Q: The target is a putative transcriptional regulator from unclassified Candidatus Bathyarchaeota: MIRVIESLLQGLHGPIILWLLRQAPLHGYGLMKELSRLTGRNLGPSIVYPFLHRLEENDLVESIWVRHEGRSRRYYSLTKKGEALLKRIRYLFHNRLSEVLNDFLSEESS

The starting antibody Fv, numbered sequentially along each chain, is: VH: QVQLVQSGAEVKKPGASVKVSCKAFGYDFAEHHLHWVRQAPGQGLEWVGWILPIIAKTWYAQKFQGRVTMTRDTSISTAYMELSRLRSDDTAVYYCARSRSIETKPLDSWGQGTMVTVSS VL: DIQMTQSPSSVSASVGDRVTIACQASQYISDNLNWYQQRPGKAPQLLIYKASTLQSGVPSRFSGSGSGTDFTLTINSLQPEDFATYYCQQGFGLPFTFGGGTKLEIK

Predicted complex (target, then binder):
């Protein structure tokens, strides 16, 4: 039972990261904090950074190293290719999954 | 104490440009989004866009695309908004405001506003 | 764009009254709703963020509720300094947008 929930959330990490980066550029810690908040899980570097690396390898996100106040931070942004993928994901939710999702969102006991 | 201090009022003719400044105090200017919001006399609030100073990334509402430019100088913690090809309906008070959190974009600190009047 | 509809456009009330202001989003925005107070001639000030969280320094007579598309701001025991215009604002999707405002007048 609980494995179904964990599998669902794990499958949504990518879409949620793309969605967050469509909103604003974020550094890695900011992404971990927001992803953890949205999923209700404590997601650390070992889960988030390998996924960000894969997204960057596929040109879905891009990053820039910035030195500020003696620290180096890596900011991630969504690419045009990443925006296109996010639109495809929205299409999937709206046109393929919408019957199920609409029922889930209409539950009053949630 | 977070404070945003804006440049003084401007009177412009149609077709001109205006550049409003916003100097930040009391926080890490580079790491927080800075927004511009305007308010025509007697009207509500209208979001213009934001800049993230550390990477100079901007996002402009479509209504202003092609006429607005947001820039910054991190060495003096100052943001700028330039609006070109002014027309009478650009008459408004222009506010800068800081986002507080990366998870939401609440505008938790506001400048005092800069009145821009466009008249012939 | 996400449109924010505020009601009423104005309200007149007495000191000590309870006042409720409504805000409706044209689409789902989760809890990404902020409330601002603007006194005449002043810049707006943040009152509530994430629908229900009070900004530091805001009196507890202010409260917010709602999720999804329907949100409310409530002022319990209205005070003279609460005379202002109140705006809701969604932070869910770009461009960020504000409600039309509710002018609160103290009798």
């Amino acid at each position: 039972m609980i494995r179904v929930i964990e599998s669902l959330l794990q499958g949504l990490h990518g879409p949620i990261i793309l969605w967050l980066l469509r909103q604003a550029p974020l550094h890695g810690y900011g992404l971990m904090k927001e992803l953890s908040r949205l999923t209700g899980r404590n997601l650390g570097p070992s889960i988030v950074y390998p996924f960000l690396h894969r997204l960057e390898e596929n040109d879905l996100v891009e990053s820039i190293w910035v030195r500020h106040e003696g620290r180096s931070r890596r900011y991630y942004s969504l690419t045009k290719k990443g925006e296109a993928l996010l639109k495809r994901i929205r299409y999937l939710f709206h046109n393929r999954l919408s019957e199920v999702l609409n029922d889930f969102l209409s539950e009053e006991s949630s | 104490q977070v404070q945003l201090v804006q440049s003084g009022a401007e009177v412009k003719k149609p077709g001109a440009s205006v550049k409003v400044s916003c100097k930040a105090f009391g926080y890490d200017f580079a790491e927080h989004h800075l927004h511009w919001v305007r308010q025509a006399p007697g009207q509500g609030l209208e979001w213009v866009g934001w800049i993230l100073p550390i990477i100079a990334k901007t996002w402009y509402a479509q209504k202003f695309q092609g006429r607005v430019t947001m820039t910054r100088d991190t060495s003096i913690s100052t943001a700028y908004m330039e609006l070109s090809r002014l027309r009478s309906d650009d008459t408004a008070v222009y506010y800068c405001a800081r986002s507080r959190s990366i998870e939401t974009k609440p505008l938790d600190s506001w400048g005092q506003g800069t009145m821009v009047t466009v008249s012939s | 764009d996400i449109q924010m509809t505020q009601s009423p456009s104005s309200v007149s009330a007495s000191v000590g009254d309870r006042v409720t202001i409504a805000c409706q989003a044209s689409q789902y925005i989760s809890d990404n709703l902020n409330w601002y107070q603007q006194r005449p001639g002043k810049a707006p000030q943040l009152l509530i963020y994430k629908a229900s969280t009070l900004q530091s320094g805001v009196p507890s007579r202010f409260s917010g509720s709602g999720s999804g598309t329907d949100f409310t701001l409530t002022i319990n025991s209205l005070q003279p300094e609460d005379f202002a215009t109140y705006y809701c604002q969604q932070g869910f999707g770009l461009p960020f947008t504000f409600g039309g405002g509710t002018k609160l007048e103290i009798k």

A: All structures and binding effects here are computed estimates, untested by experiment.

Q: Does the heavy-chain Asp28→Ser + Ile102→Thr variant bind less well than the starting design?

A: Yes, it is predicted to bind less well. Originally, Asp28 hydrogen-bonds to target His68 and Ile102 rests against target Leu26. Smaller side chains could weaken both contacts, but the variant cannot be placed reliably. The start remains the parent, the best design so far.

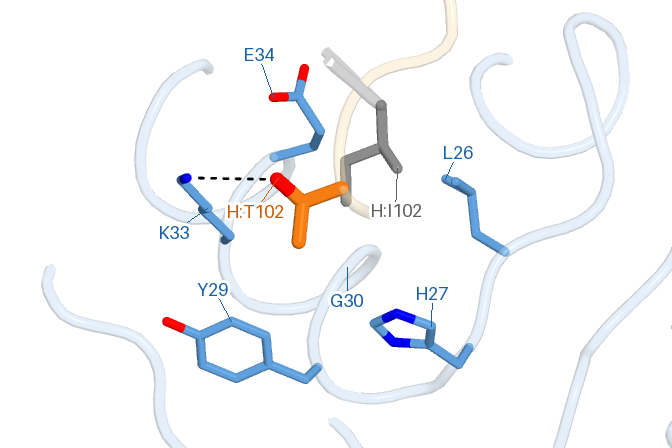
Heavy-chain Ile102→Thr near target Leu26 and Glu34, with the old side chain gray, the new orange and target residues blue. Only one of the repeated predictions is pictured each time, with dashes for its possible hydrogen bonds; the text follows the consensus of the predictions, so the two can differ.

Q: Is heavy-chain Ala30→Leu + light-chain Lys50→Glu an improvement or a regression?

A: A predicted regression. Ala30 grazes target His68, and Lys50 lies near the similarly positive target Arg37. Reversing that charge looks attractive, but with no trustworthy model of the new complex, the result goes unexplained.

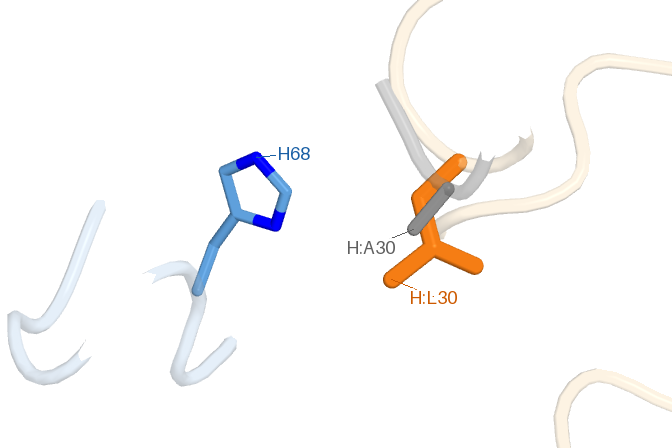
Heavy-chain Ala30→Leu beside target His68.

Q: How does light-chain Gly93→Asp + Phe96→Tyr alter recognition?

A: Predicted recognition improves, and this becomes the parent. In CDR-L3, Gly93 only brushes target Gln23, whereas Asp93 forms a salt bridge with target Arg22. Tyr96 just reaches Gln23, where Phe96 has no lasting contact, and light-chain Leu94 gains a backbone hydrogen bond to Arg22. Charge pairing plausibly helps, though neither change is tried alone.

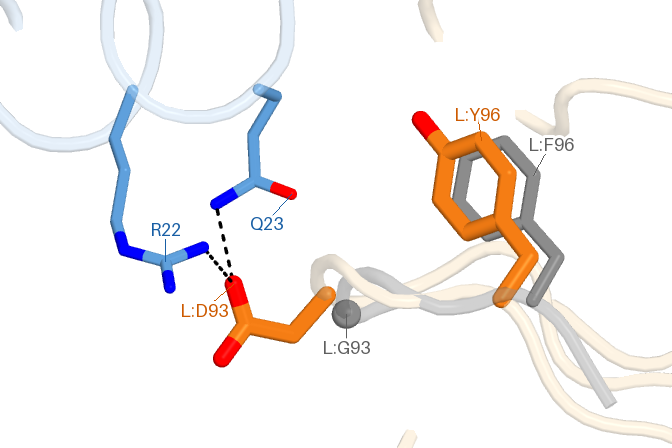
Light-chain Gly93→Asp + Phe96→Tyr with target Arg22 and Gln23.

Q: Describe how heavy-chain His33→Leu binds compared with the parent.

A: It is predicted to bind more tightly and is carried forward. In CDR-H1, histidine skims target Ala24 and Pro25, while leucine settles against Ala24. A nonpolar side chain probably suits this small hydrophobic loop patch better.

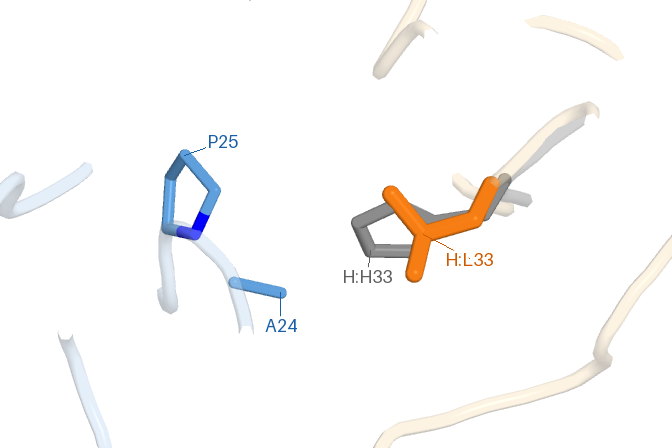
Heavy-chain His33→Leu beside target Ala24 and Pro25.

Q: Does heavy-chain Lys105→Arg bind less well than the parent?

A: No, just as well in the prediction, so the parent stays. This CDR-H3 lysine grazes target Gln23, and arginine finds no consistent partner. Elsewhere, heavy-chain Glu103 gains packing against target Glu34 while light-chain Asp93 loses a hydrogen bond to Gln23, perhaps an even trade.

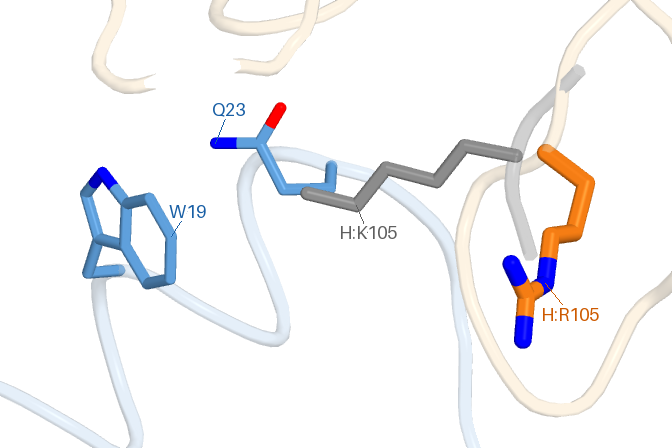
Heavy-chain Lys105→Arg near target Trp19 and Gln23.

Q: Is heavy-chain Glu31→Leu + Ile55→Met an improvement or a regression?

A: A regression in computed binding. Leu31 still lies against target His68 but cannot keep glutamate's salt bridge to target Arg73. In CDR-H2, Met55 covers target Pro25, Ile64 and Tyr75, as isoleucine does. The lost bridge is a plausible cause, although methionine's greater flexibility may also cost something.

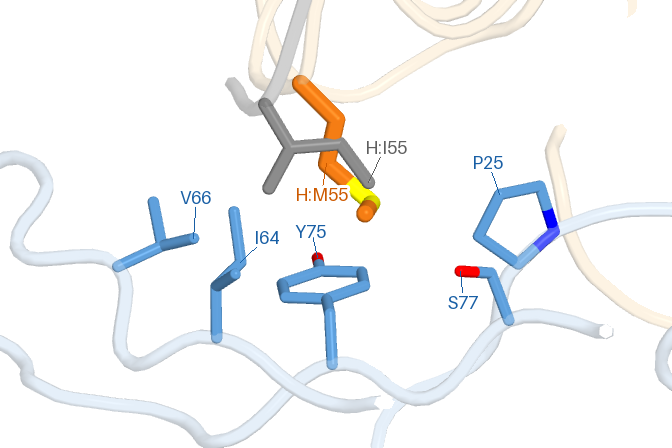
Heavy-chain Ile55→Met among target Pro25, Ile64 and Tyr75.

Q: How does heavy-chain Trp59→Arg + light-chain Leu94→Ile alter recognition?

A: Modelled recognition worsens. Trp59 lightly touches target Arg22; Arg59 hydrogen-bonds to that residue's backbone but brings two positive charges together. Ile94 shifts its packing from target Gln23 to Arg22, and both its backbone and light-chain Tyr96 gain hydrogen bonds to Gln23. Repulsion or altered packing may outweigh the added bonds.

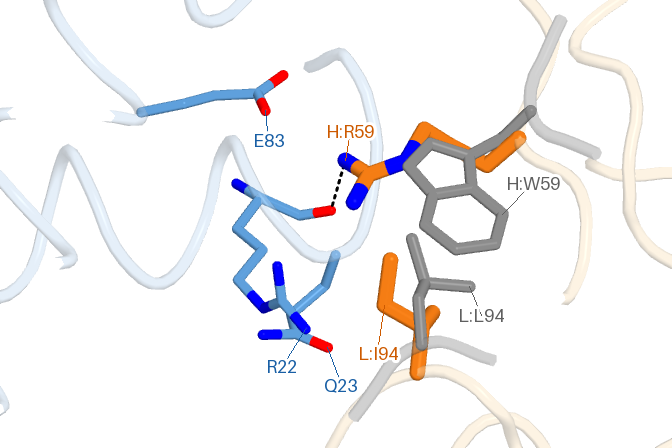
Heavy-chain Trp59→Arg + light-chain Leu94→Ile with target Arg22, Gln23 and Glu83.

Q: Describe how light-chain Phe92→Leu + Asp93→Ser binds compared with the parent.

A: It is expected to bind about equally, and the parent is kept. Leucine preserves phenylalanine's contact with target Trp19. Serine gives up salt bridges to target Arg22 and Arg90 and a hydrogen bond to target Gln23, which it now merely brushes. Those links may be worth less than they appear, or Leu92 may compensate.

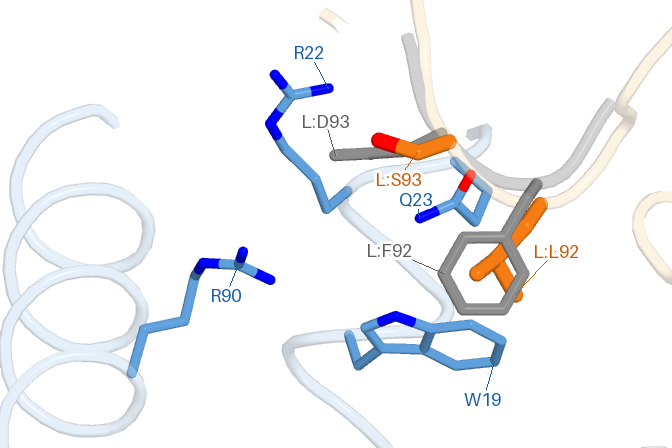
Light-chain Phe92→Leu + Asp93→Ser with target Trp19, Arg22, Gln23 and Arg90.

Q: Does heavy-chain Ser99→Trp + Lys105→Arg bind less well than the parent?

A: No, it is predicted to bind better, and both changes are kept. Ser99 has no stable contact, while tryptophan reaches from CDR-H3 to target Ala24. Arg105 skims target Trp19 and Leu20 as well as Gln23. Heavy-chain Ile102 gains packing against Gln23, and light-chain Asp93 against target Arg22. Since Lys105→Arg alone is neutral, Trp99 probably drives the gain by filling space, possibly with arginine's help.

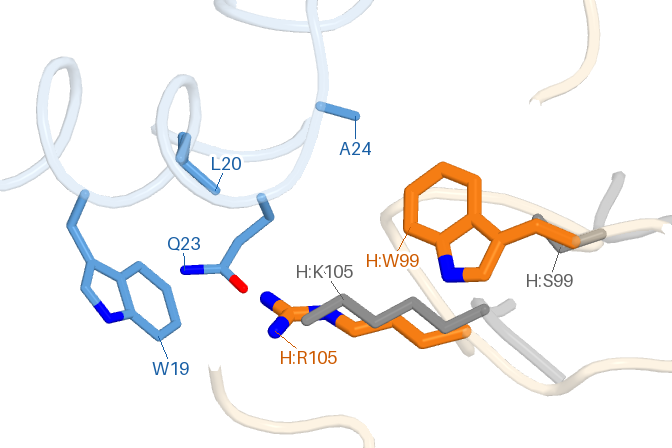
Heavy-chain Ser99→Trp + Lys105→Arg with target Trp19, Leu20, Gln23 and Ala24.

Q: Is heavy-chain Trp50→Leu an improvement or a regression?

A: A large predicted regression. This CDR-H2 tryptophan lies across target Ala24 and Pro25. Leucine holds neither, and light-chain Asp93 loses its hydrogen bond to target Gln23. Hydrophobicity alone seems insufficient without the broad ring's reach.

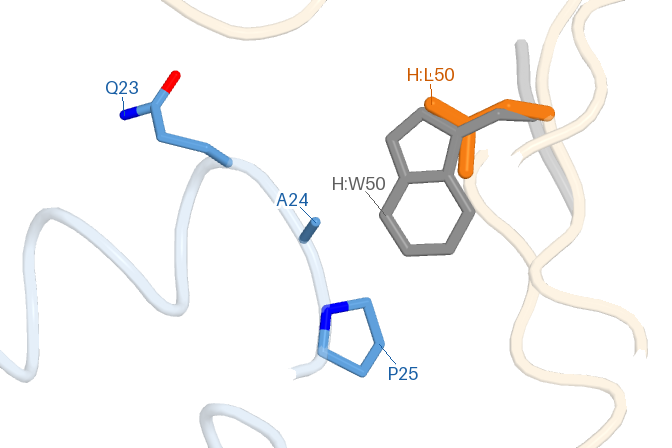
Heavy-chain Trp50→Leu near target Gln23, Ala24 and Pro25.

Q: How does heavy-chain Ile102→His + light-chain Asp93→Ser alter recognition?

A: Predicted recognition worsens sharply. Ile102 nestles among target Leu20, Gln23, Leu26 and Glu34, whereas histidine meets target Gly30 instead. Ser93 again drops the salt bridges, and heavy-chain Ile55 and Trp99 lose target Ile64 and Ala24, respectively. Serine's tolerance in the earlier pairing points toward histidine fitting poorly, but this trial does not isolate it.

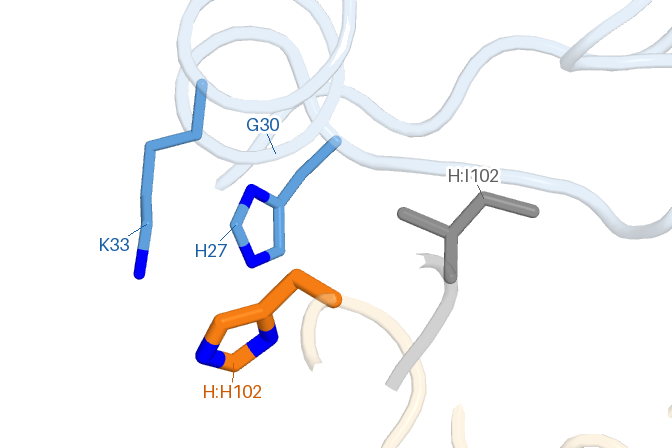
Heavy-chain Ile102→His near target His27, Gly30 and Lys33, with the old binder laid onto the new pose.

Q: Describe how heavy-chain Arg105→Asn binds compared with the parent.

A: More weakly, by prediction. Asparagine lacks arginine's glancing contacts with target Trp19, Leu20 and Gln23, and light-chain Asp93 stops packing against target Arg22. Length may matter here, which would fit lysine and arginine performing alike, though such faint contacts are thin evidence.

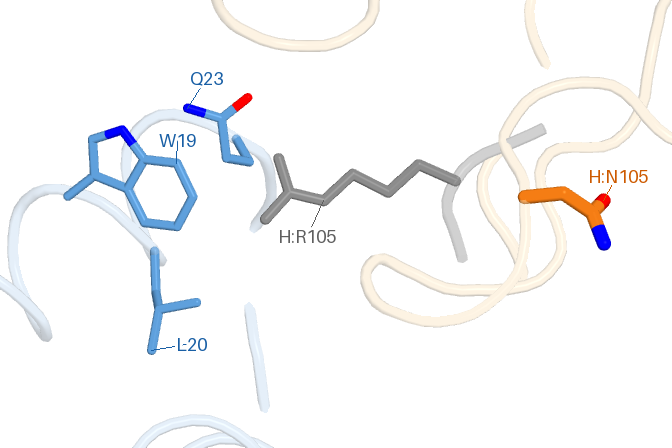
Heavy-chain Arg105→Asn near target Trp19, Leu20 and Gln23.

Q: Does heavy-chain Ala30→Tyr + light-chain Leu94→Gln bind less well than the parent?

A: Yes, modelled binding is weaker. Tyr30 makes fuller contact with target His68 than alanine does. Gln94 adds a hydrogen bond to the backbone of target Arg22 but gives up leucine's packing against Arg22 and Gln23. Light-chain Tyr96 gains a hydrogen bond to Gln23's backbone, while light-chain Asp93 loses its bond to that residue and heavy-chain Ile102 leaves target Leu20. The new polar links may not repay the lost packing, though Tyr30 could share responsibility.

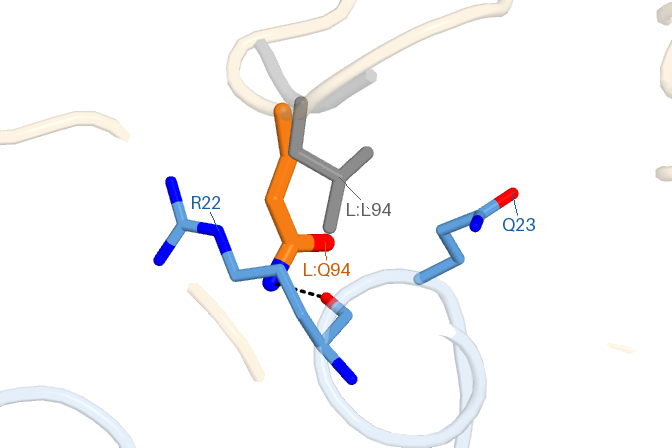
Light-chain Leu94→Gln beside target Arg22 and Gln23.

Q: Is heavy-chain Glu31→Leu + Leu33→Lys an improvement or a regression?

A: A severe regression in predicted binding. No dependable arrangement emerges, so the new contacts are unknown. Judging from the parent, the pair removes the salt bridge to target Arg73 and puts a charge beside nonpolar target Ala24, and either could hurt.

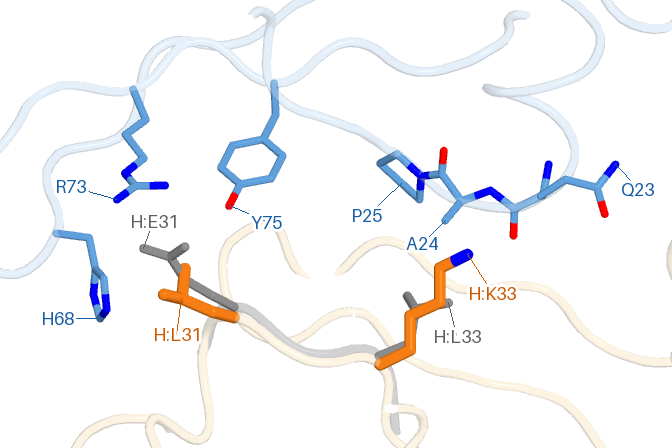
Heavy-chain Glu31→Leu + Leu33→Lys laid onto the parent's pose, near target Ala24, His68 and Arg73.

Q: How does heavy-chain Trp50→Gln alter recognition?

A: Computed recognition becomes much worse. Glutamine hydrogen-bonds to the backbone of target Gln23 but leaves Ala24 and Pro25. Heavy-chain Trp99 also loses Ala24, and heavy-chain Ile102 loses target Leu20 and Gln23. As with leucine, the missing ring surface seems decisive, and it may support neighbouring contacts too.

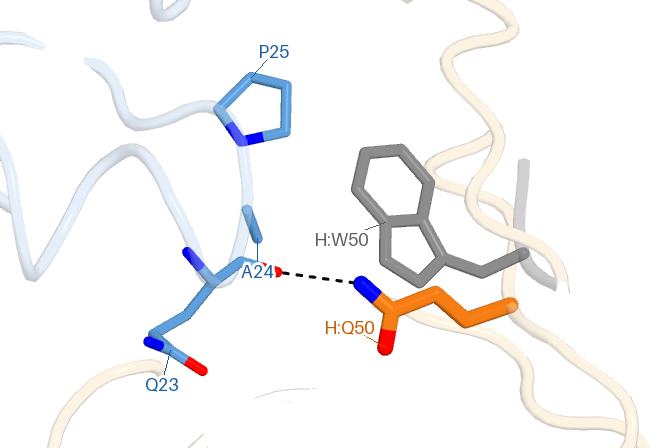
Heavy-chain Trp50→Gln near target Gln23, Ala24 and Pro25.

Q: Describe how heavy-chain Trp50→Thr + light-chain Asp93→Trp binds compared with the parent.

A: It is predicted to bind far more weakly. Thr50 loses hold of target Ala24 and Pro25, while Trp93 trades salt bridges for packing against target Arg22, Leu86 and Arg90. Heavy-chain Trp59 picks up Pro25, but heavy-chain Leu52, Trp99 and Ile102 all shed packing. The other Trp50 replacements suggest that losing this ring could suffice, leaving Trp93's own effect unclear.

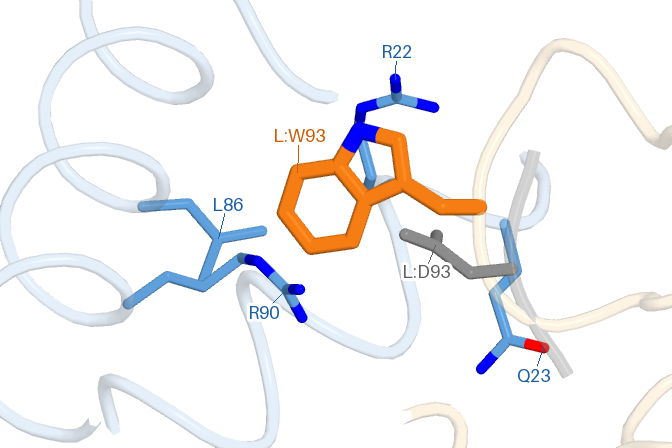
Light-chain Asp93→Trp among target Arg22, Leu86 and Arg90.

Q: Which design is best overall?

A: The one carrying heavy-chain His33→Leu + Ser99→Trp + Lys105→Arg and light-chain Gly93→Asp + Phe96→Tyr, predicted to bind far better than the start. Its sequence is: VH: QVQLVQSGAEVKKPGASVKVSCKAFGYDFAEHLLHWVRQAPGQGLEWVGWILPIIAKTWYAQKFQGRVTMTRDTSISTAYMELSRLRSDDTAVYYCARWRSIETRPLDSWGQGTMVTVSS VL: DIQMTQSPSSVSASVGDRVTIACQASQYISDNLNWYQQRPGKAPQLLIYKASTLQSGVPSRFSGSGSGTDFTLTINSLQPEDFATYYCQQGFDLPYTFGGGTKLEIK

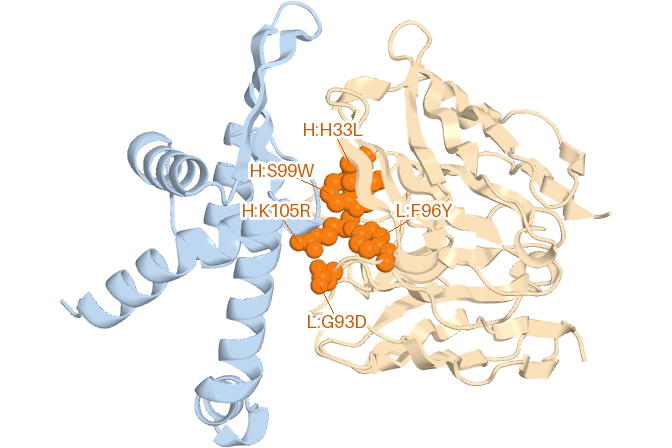
The whole final complex, target pale blue and binder pale orange, with side chains that differ from the start as orange spheres.

Q: What does this target want from a binder?

A: The predictions chiefly favor nonpolar cover over target Ala24 and Pro25, from heavy-chain Trp50 joined by Leu33 and Trp99. Heavy-chain Leu52, Ile54 and Ile55 extend that surface toward target Tyr75, and a long side chain is favored at heavy-chain position 105. Paired changes suggest, less firmly, keeping heavy-chain Ile102 by target Leu26, heavy-chain Asp28 and Glu31 by target His68 and Arg73, and light-chain Leu94 by target Arg22 and Gln23. Light-chain Asp93 complements target Arg22 and Arg90, though serine does as well when leucine replaces light-chain Phe92 against target Trp19.

Above all, the predictions disfavor shrinking heavy-chain Trp50. They also caution against placing charge beside target Ala24, crowding target Arg22 with another positive residue, and exchanging close nonpolar packing for extra hydrogen bonds.